# Substitutions in a nanobody modelled against a *Fusobacterium ulcerans* HPt domain-containing protein

Target, HPt domain-containing protein: MNYKEVLKEHGTDIEVTLLRFCQDEKLYKRFLERFFRGENVERIREICKDEKYQELEIATHTYKGVCGNLGLSKLQKYFEEIREKIRKENYENLEELIEKALKEKKELGEALEKSRDWY

Starting nanobody (VHH): DVQLVESGGGLVQPGGSLRLSCVASGFSFMIYLMGWVRQAPGKGLEWVSEIEFFQEINYADSVKGRFAISRDNAKNTLYLQMNRLKPEDTAVYYCARGEYDTRKFDYAGQGTQVTVSS

Predicted starting complex, target first:
Amino acid sequence: MNYKEVLKEHGTDIEVTLLRFCQDEKLYKRFLERFFRGENVERIREICKDEKYQELEIATHTYKGVCGNLGLSKLQKYFEEIREKIRKENYENLEELIEKALKEKKELGEALEKSRDWY
Amino acid sequence: DVQLVESGGGLVQPGGSLRLSCVASGFSFMIYLMGWVRQAPGKGLEWVSEIEFFQEINYADSVKGRFAISRDNAKNTLYLQMNRLKPEDTAVYYCARGEYDTRKFDYAGQGTQVTVSS
Repeated sequence: MNYKEVLKEHGTDIEVTLLRFCQDEKLYKRFLERFFRGENVERIREICKDEKYQELEIATHTYKGVCGNLGLSKLQKYFEEIREKIRKENYENLEELIEKALKEKKELGEALEKSRDWY
Repeated sequence: DVQLVESGGGLVQPGGSLRLSCVASGFSFMIYLMGWVRQAPGKGLEWVSEIEFFQEINYADSVKGRFAISRDNAKNTLYLQMNRLKPEDTAVYYCARGEYDTRKFDYAGQGTQVTVSS
């Protein structure tokens, strides 16, 4: 599968997303690579364990926005849900939700790396 | 046409606040590094602040804690909230964009005047 097919399988509207990137697939892939390999998104696991909920809300708000711009709709929804739980002071199952988000990030990142035209 | 149109400048007393806006057109705002540079009377350009795609923000030491940069990609608009203004903040403020690869500004608007005086 090519990288666009991988993204479509994970819920990305690739046509709308690439329009935002002026059809510049090289730039889009570089931003995707930075998100999956360059950003320490996984730090939210430790922030949550340390009960730093204000910091966690800020991080998940940022990642929600980034994922929206990249077309990563499934991840965007996870980060919004995490943020909403924090804003409502509902910490029940918050760690489980974070692990689901990080699992999706890992699976999508690995699938992209294995795609035919990644580099 | 690439256009960056600044607004929100003016005359303000020391300790006051101003909010600058910059409306962008003619390019995909979302994918560019955006920032503010300023030029005080008789001086060279001074970098003030920048914000990039992943929302990482940097400020010059002279404005940290007083200025806040933000962007609204849906409105193609860059903002600079300036608080606790000082006479040394008097300058023409330019909205600027830069390409991600170089992280250097390659286009600037015509600027908006900020004057901080009693």

Numbering is sequential along each chain, not by an antibody scheme. All structures are computed, and every binding outcome is a prediction drawn from the modelled interface, not a measurement.

The site is mostly helical. Target Phe21, Phe31, Phe35, Val66 and Leu70 form a hydrophobic patch, bordered by Arg20, Arg30 and Arg34. The starting binder meets it through residues 28–31, 52–56 and 100–103.

## 1. E52D, Y100F, D101E

With E52D, Y100F and D101E, predicted affinity rises, and this variant becomes the current lead. The shorter binder Asp52 loses the salt bridge to target Arg34. Binder Phe100 stays on target Phe31 and packs against Arg34 instead of hydrogen-bonding to it, while binder Glu101 trades a salt bridge with target Arg30 for packing. These contacts do not readily explain the gain, and no substitution can be credited alone.

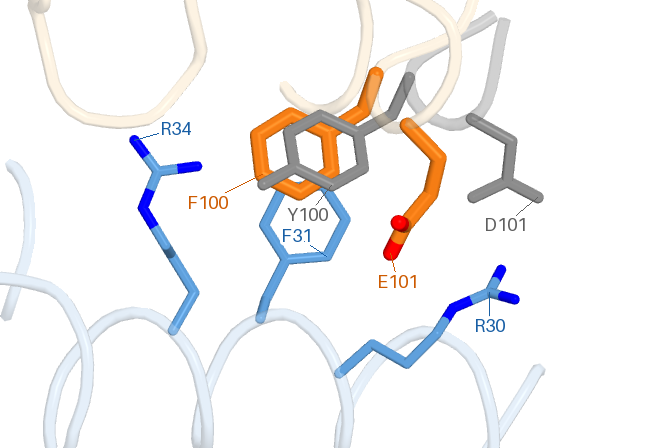
Y100F and D101E, with old side chains gray, new ones orange, and target Arg30, Phe31 and Arg34 blue. Throughout, dashed lines are the polar contacts of just the one model drawn; the text follows the consensus of the predictions, so the two can differ.

## 2. F53P

Predicted affinity falls sharply with F53P. Binder Phe53 lies against target Phe21, Phe31, Asn69 and Leu70, whereas the proline variant cannot be placed reliably. Proline probably both empties this patch and constrains the loop backbone.

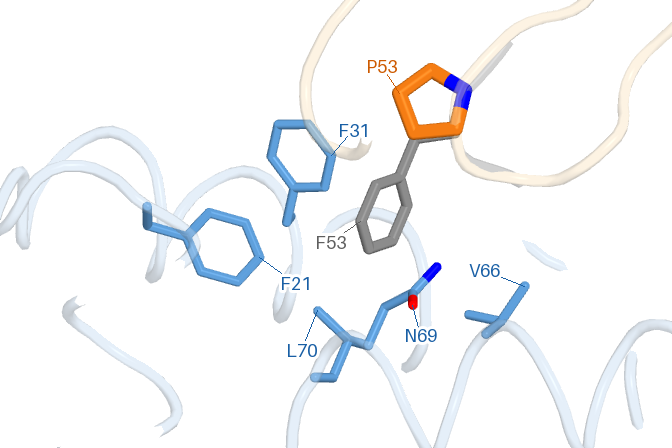
F53P beside target Phe21, Phe31, Asn69 and Leu70.

## 3. D52L, E101D

Combining D52L and E101D makes predicted affinity fall steeply. In the lead, binder Asp52 grazes target Arg34 and binder Glu101 rests on target Arg30; the variant has no dependable binding geometry. Leucine may suit the charged surroundings poorly, but its effect is not isolated.

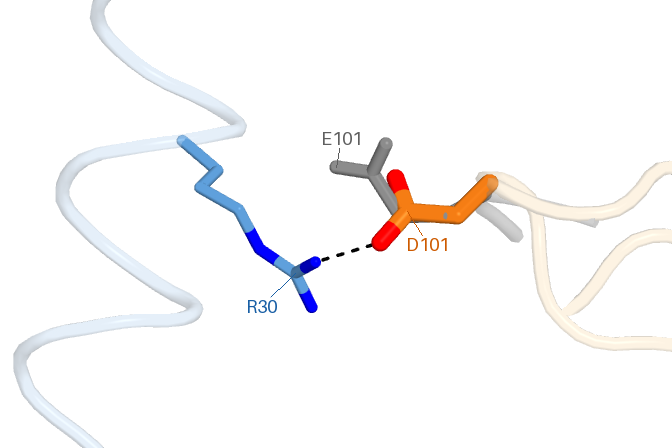
E101D beside target Arg30.

## 4. M30L

For M30L, predicted affinity rises, and the substitution is carried forward. Binder Leu30 keeps methionine's packing against target Arg20 and Asn69 but leaves Phe21. Elsewhere, binder Asp52 gains a salt bridge to target Arg34. The less flexible leucine may let the whole interface settle more favorably.

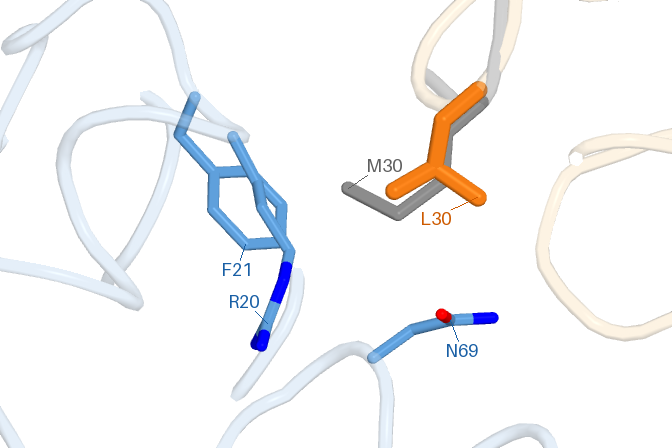
M30L with target Arg20, Phe21 and Asn69.

## 5. L30I, F53M, E101D

L30I, F53M and E101D together bring a large fall in predicted affinity. They alter the binder side chains that pack against target Arg20, cover target Phe21 and Phe31, and now form a salt bridge with target Arg30, respectively. The new complex is too uncertain to interpret, although losing the aromatic ring is one plausible cause.

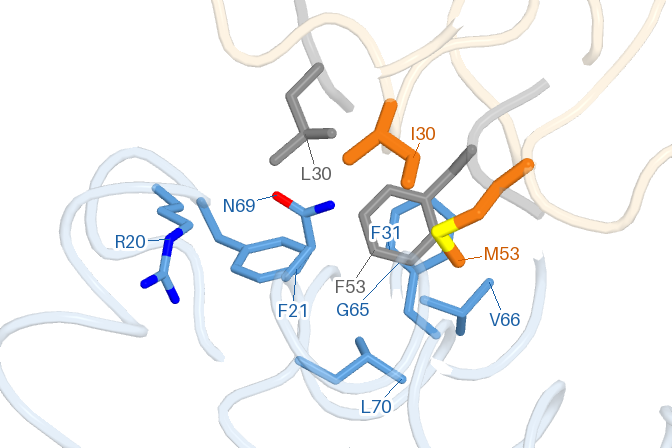
F53M and L30I near target Arg20, Phe21, Phe31 and Asn69.

## 6. L30S

With L30S, predicted affinity falls far below that of the current lead. Binder Ser30 only brushes target Arg20 and Asn69, where leucine packs. Target Arg34 also loses its salt bridge to binder Asp52, along with its potentially repulsive closeness to binder Arg103. Serine appears too small or too polar to replace leucine.

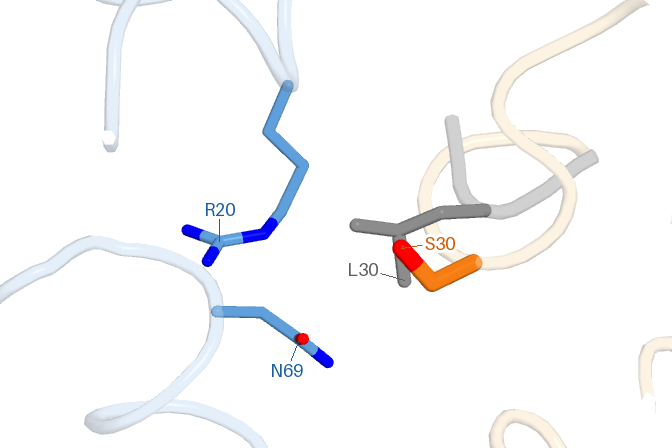
L30S next to target Arg20 and Asn69.

## 7. S28K, L30A

The variant carrying S28K and L30A shows a steep fall in predicted affinity. Binder Ser28 hydrogen-bonds to the backbone of target Arg20, whereas lysine rests on target Cys22. Binder Ala30 leaves target Arg20 and scarcely reaches Asn69, and binder Phe54 loses target Glu39. This fits a need for bulk at binder position 30, though lysine may contribute.

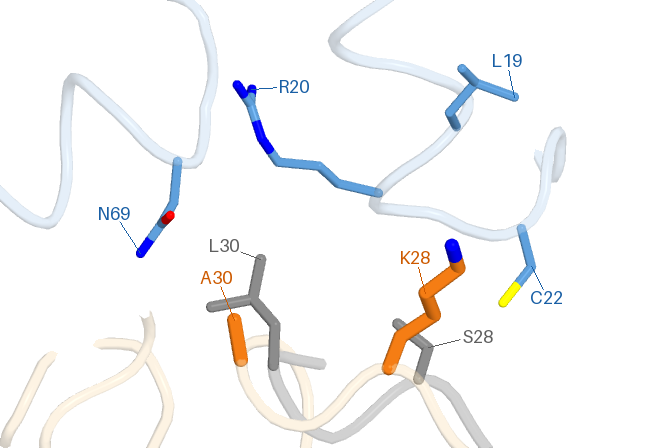
S28K and L30A with target Leu19, Arg20, Cys22 and Asn69.

## 8. Q55M, N58K

After Q55M and N58K, predicted affinity rises, and both enter the current lead. Binder Met55 packs against target Thr62, as glutamine does, and binder position 58 has no consistent target contact before or after. Binder Glu56 gains a hydrogen bond to target Asn40, while binder Phe54 leaves target Glu39. Methionine may better suit the edge of the hydrophobic patch, but lysine could act indirectly.

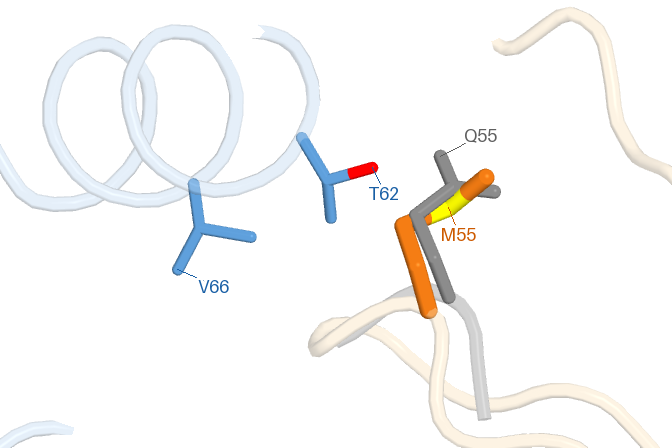
Q55M beside target Thr62 and Val66.

## 9. S28K, F100Y

When S28K accompanies F100Y, predicted affinity falls. Binder Ser28, now only skimming target Arg20 and Cys22, gives way to a lysine against Cys22. Binder Tyr100 keeps target Phe31 and Arg34 and adds a hydrogen bond to the latter, but loses Arg30. Binder Ile31 also leaves target Phe31. The lost packing may outweigh the new bond.

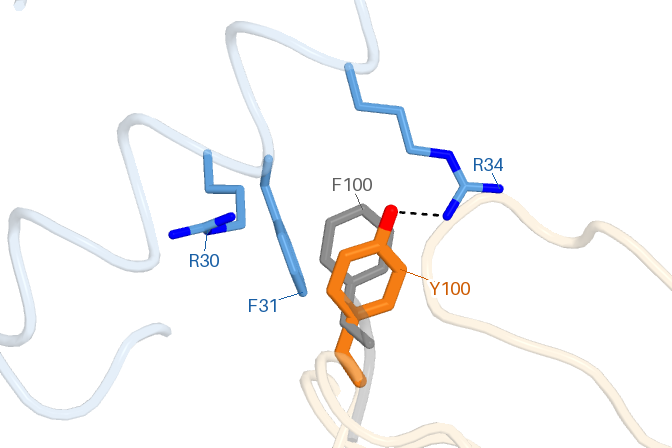
F100Y with target Arg30, Phe31 and Arg34.

## 10. F100M

F100M alone makes predicted affinity fall. Binder Phe100 spans target Arg30, Phe31 and Arg34, while methionine retains only Phe31. A broad, flat ring probably offers the arginines a packing surface that a narrow, flexible chain cannot.

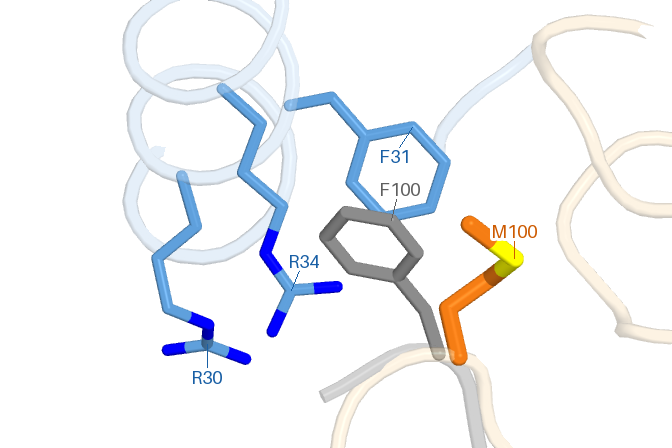
F100M beside target Arg30, Phe31 and Arg34.

## 11. I31Y, F54E

With I31Y and F54E, predicted affinity falls sharply. In the lead, binder Ile31 touches target Phe21 and Phe31, and binder Phe54 sits among target Phe31, Arg34, Phe35 and Val66. No trustworthy arrangement emerges for the variant. Burying a carboxylate here is likely costly despite the nearby arginine, and tyrosine may add crowding.

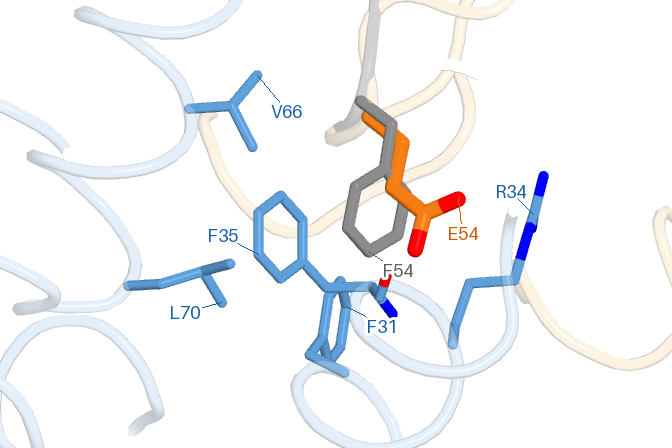
F54E, laid onto the earlier design's pose, with target Phe31, Arg34, Phe35 and Val66.

## 12. L30M, F100Y, E101D

Restoring starting residues through L30M, F100Y and E101D produces a large fall in predicted affinity. Binder Met30 regains target Phe21, binder Ser28 again hydrogen-bonds to target Arg20, and binder Asp101 forms a salt bridge with target Arg30, which glutamate now hardly touches. However, binder Tyr100, Ile31 and Glu56 lose target Arg30, Phe31 and Asn40, respectively. The recovered contacts apparently do not compensate.

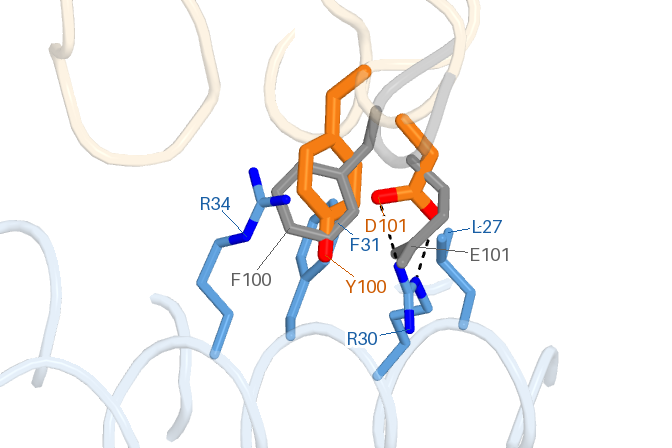
F100Y and E101D near target Leu27, Arg30, Phe31 and Arg34.

## 13. S28P, L30M, D52E

For S28P, L30M and D52E, predicted affinity falls steeply. Binder Pro28 packs against target Cys22, binder Met30 adds target Phe21, and binder Glu52 keeps the salt bridge to target Arg34. Binder Phe54 regains target Glu39, but binder Glu56 loses its hydrogen bond to target Asn40. These changes do not explain so large a fall.

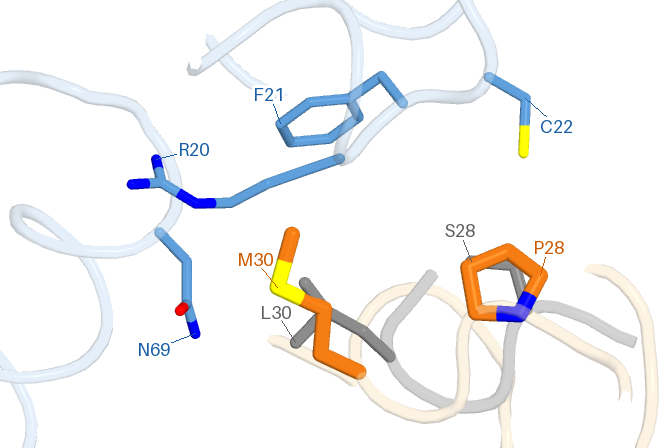
L30M and S28P with target Arg20, Phe21, Cys22 and Asn69.

## 14. L30I, I31L, E101I

L30I, I31L and E101I give a sharp fall in predicted affinity. In the lead, binder Leu30 packs against target Arg20 and Asn69, binder Ile31 meets target Phe21 and Phe31, and binder Glu101 grazes target Arg30. The variant's placement is unresolved. Altered branching may spoil the fit, or the lost negative charge may matter.

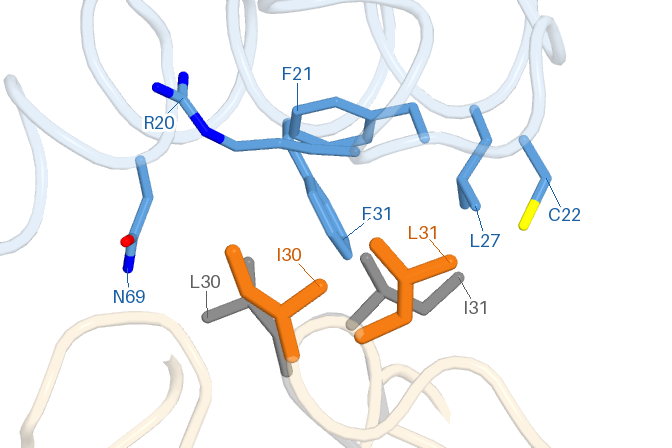
I31L and L30I beside target Arg20, Phe21, Phe31 and Asn69.

## 15. M55Y, E56W

Under M55Y and E56W, predicted affinity falls. Binder Tyr55 reaches target Val66 as well as Thr62. Binder Trp56 packs against and hydrogen-bonds to target Glu39, but forfeits the salt bridge to Arg34 and the hydrogen bond to Asn40. Although binder Ser28 and Phe54 also regain contacts, losing the glutamate may outweigh these additions.

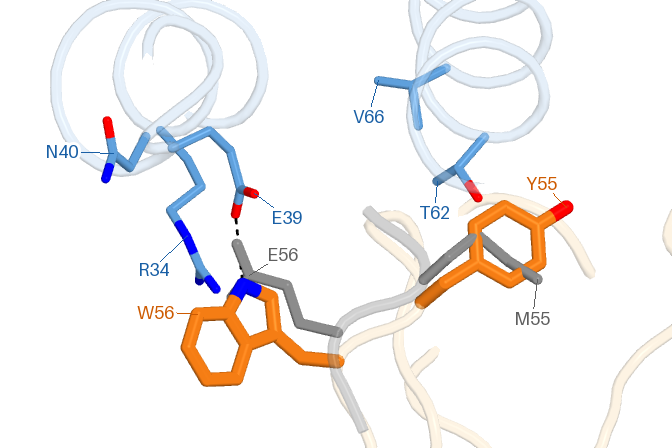
E56W and M55Y with target Arg34, Glu39, Asn40, Thr62 and Val66.

## 16. F54L, F100I

Pairing F54L with F100I makes predicted affinity fall sharply. Both binder phenylalanines pack against target Phe31 and Arg34 in the lead, and without them no convincing complex is modelled. Smaller aliphatic chains probably cover this surface poorly, though the two effects cannot be separated.

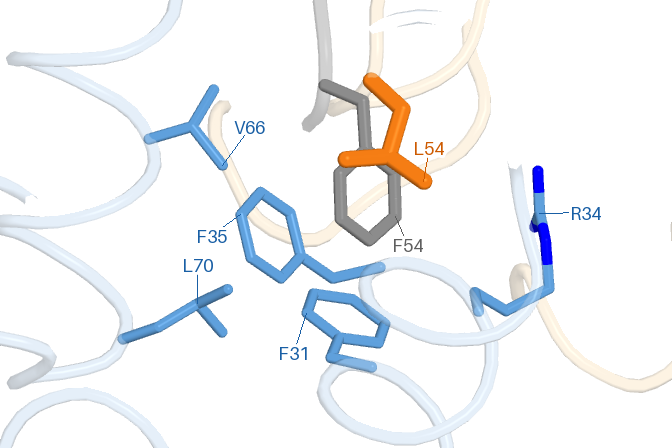
F54L among target Phe31, Arg34, Phe35, Val66 and Leu70.

## The final design and what the predictions favor

Variant 8 is the best overall. It carries M30L, E52D, Q55M, N58K, Y100F and D101E, its interface is modelled with confidence, and its predicted affinity is far above that of the starting design.

Final sequence: DVQLVESGGGLVQPGGSLRLSCVASGFSFLIYLMGWVRQAPGKGLEWVSEIDFFMEIKYADSVKGRFAISRDNAKNTLYLQMNRLKPEDTAVYYCARGEFETRKFDYAGQGTQVTVSS

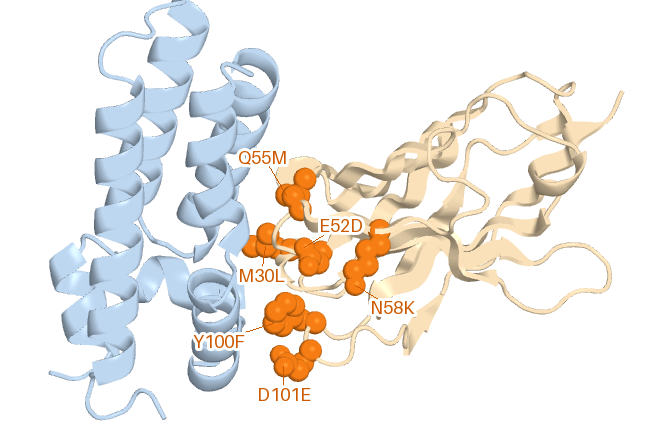
The final complex, with the target pale blue, the binder pale orange, and side chains that differ from the start as orange spheres.

The predictions favor an aromatic core of binder Phe53, Phe54 and Phe100 around target Phe31, supported by binder Ile31. Single substitutions support phenylalanine at binder positions 53 and 100, while the evidence for 31 and 54 comes from combined changes. At binder position 30, leucine is preferred over methionine and strongly over serine.

At the rim, the best model pairs binder Asp52 and Glu56 with target Arg34 and sets binder Met55 against target Thr62, although none is tested alone. The predictions argue against replacing the core rings, shrinking binder residue 30 or removing the acids near target Arg34. An extra hydrogen bond or salt bridge does not by itself signal higher predicted affinity, especially when core packing is lost.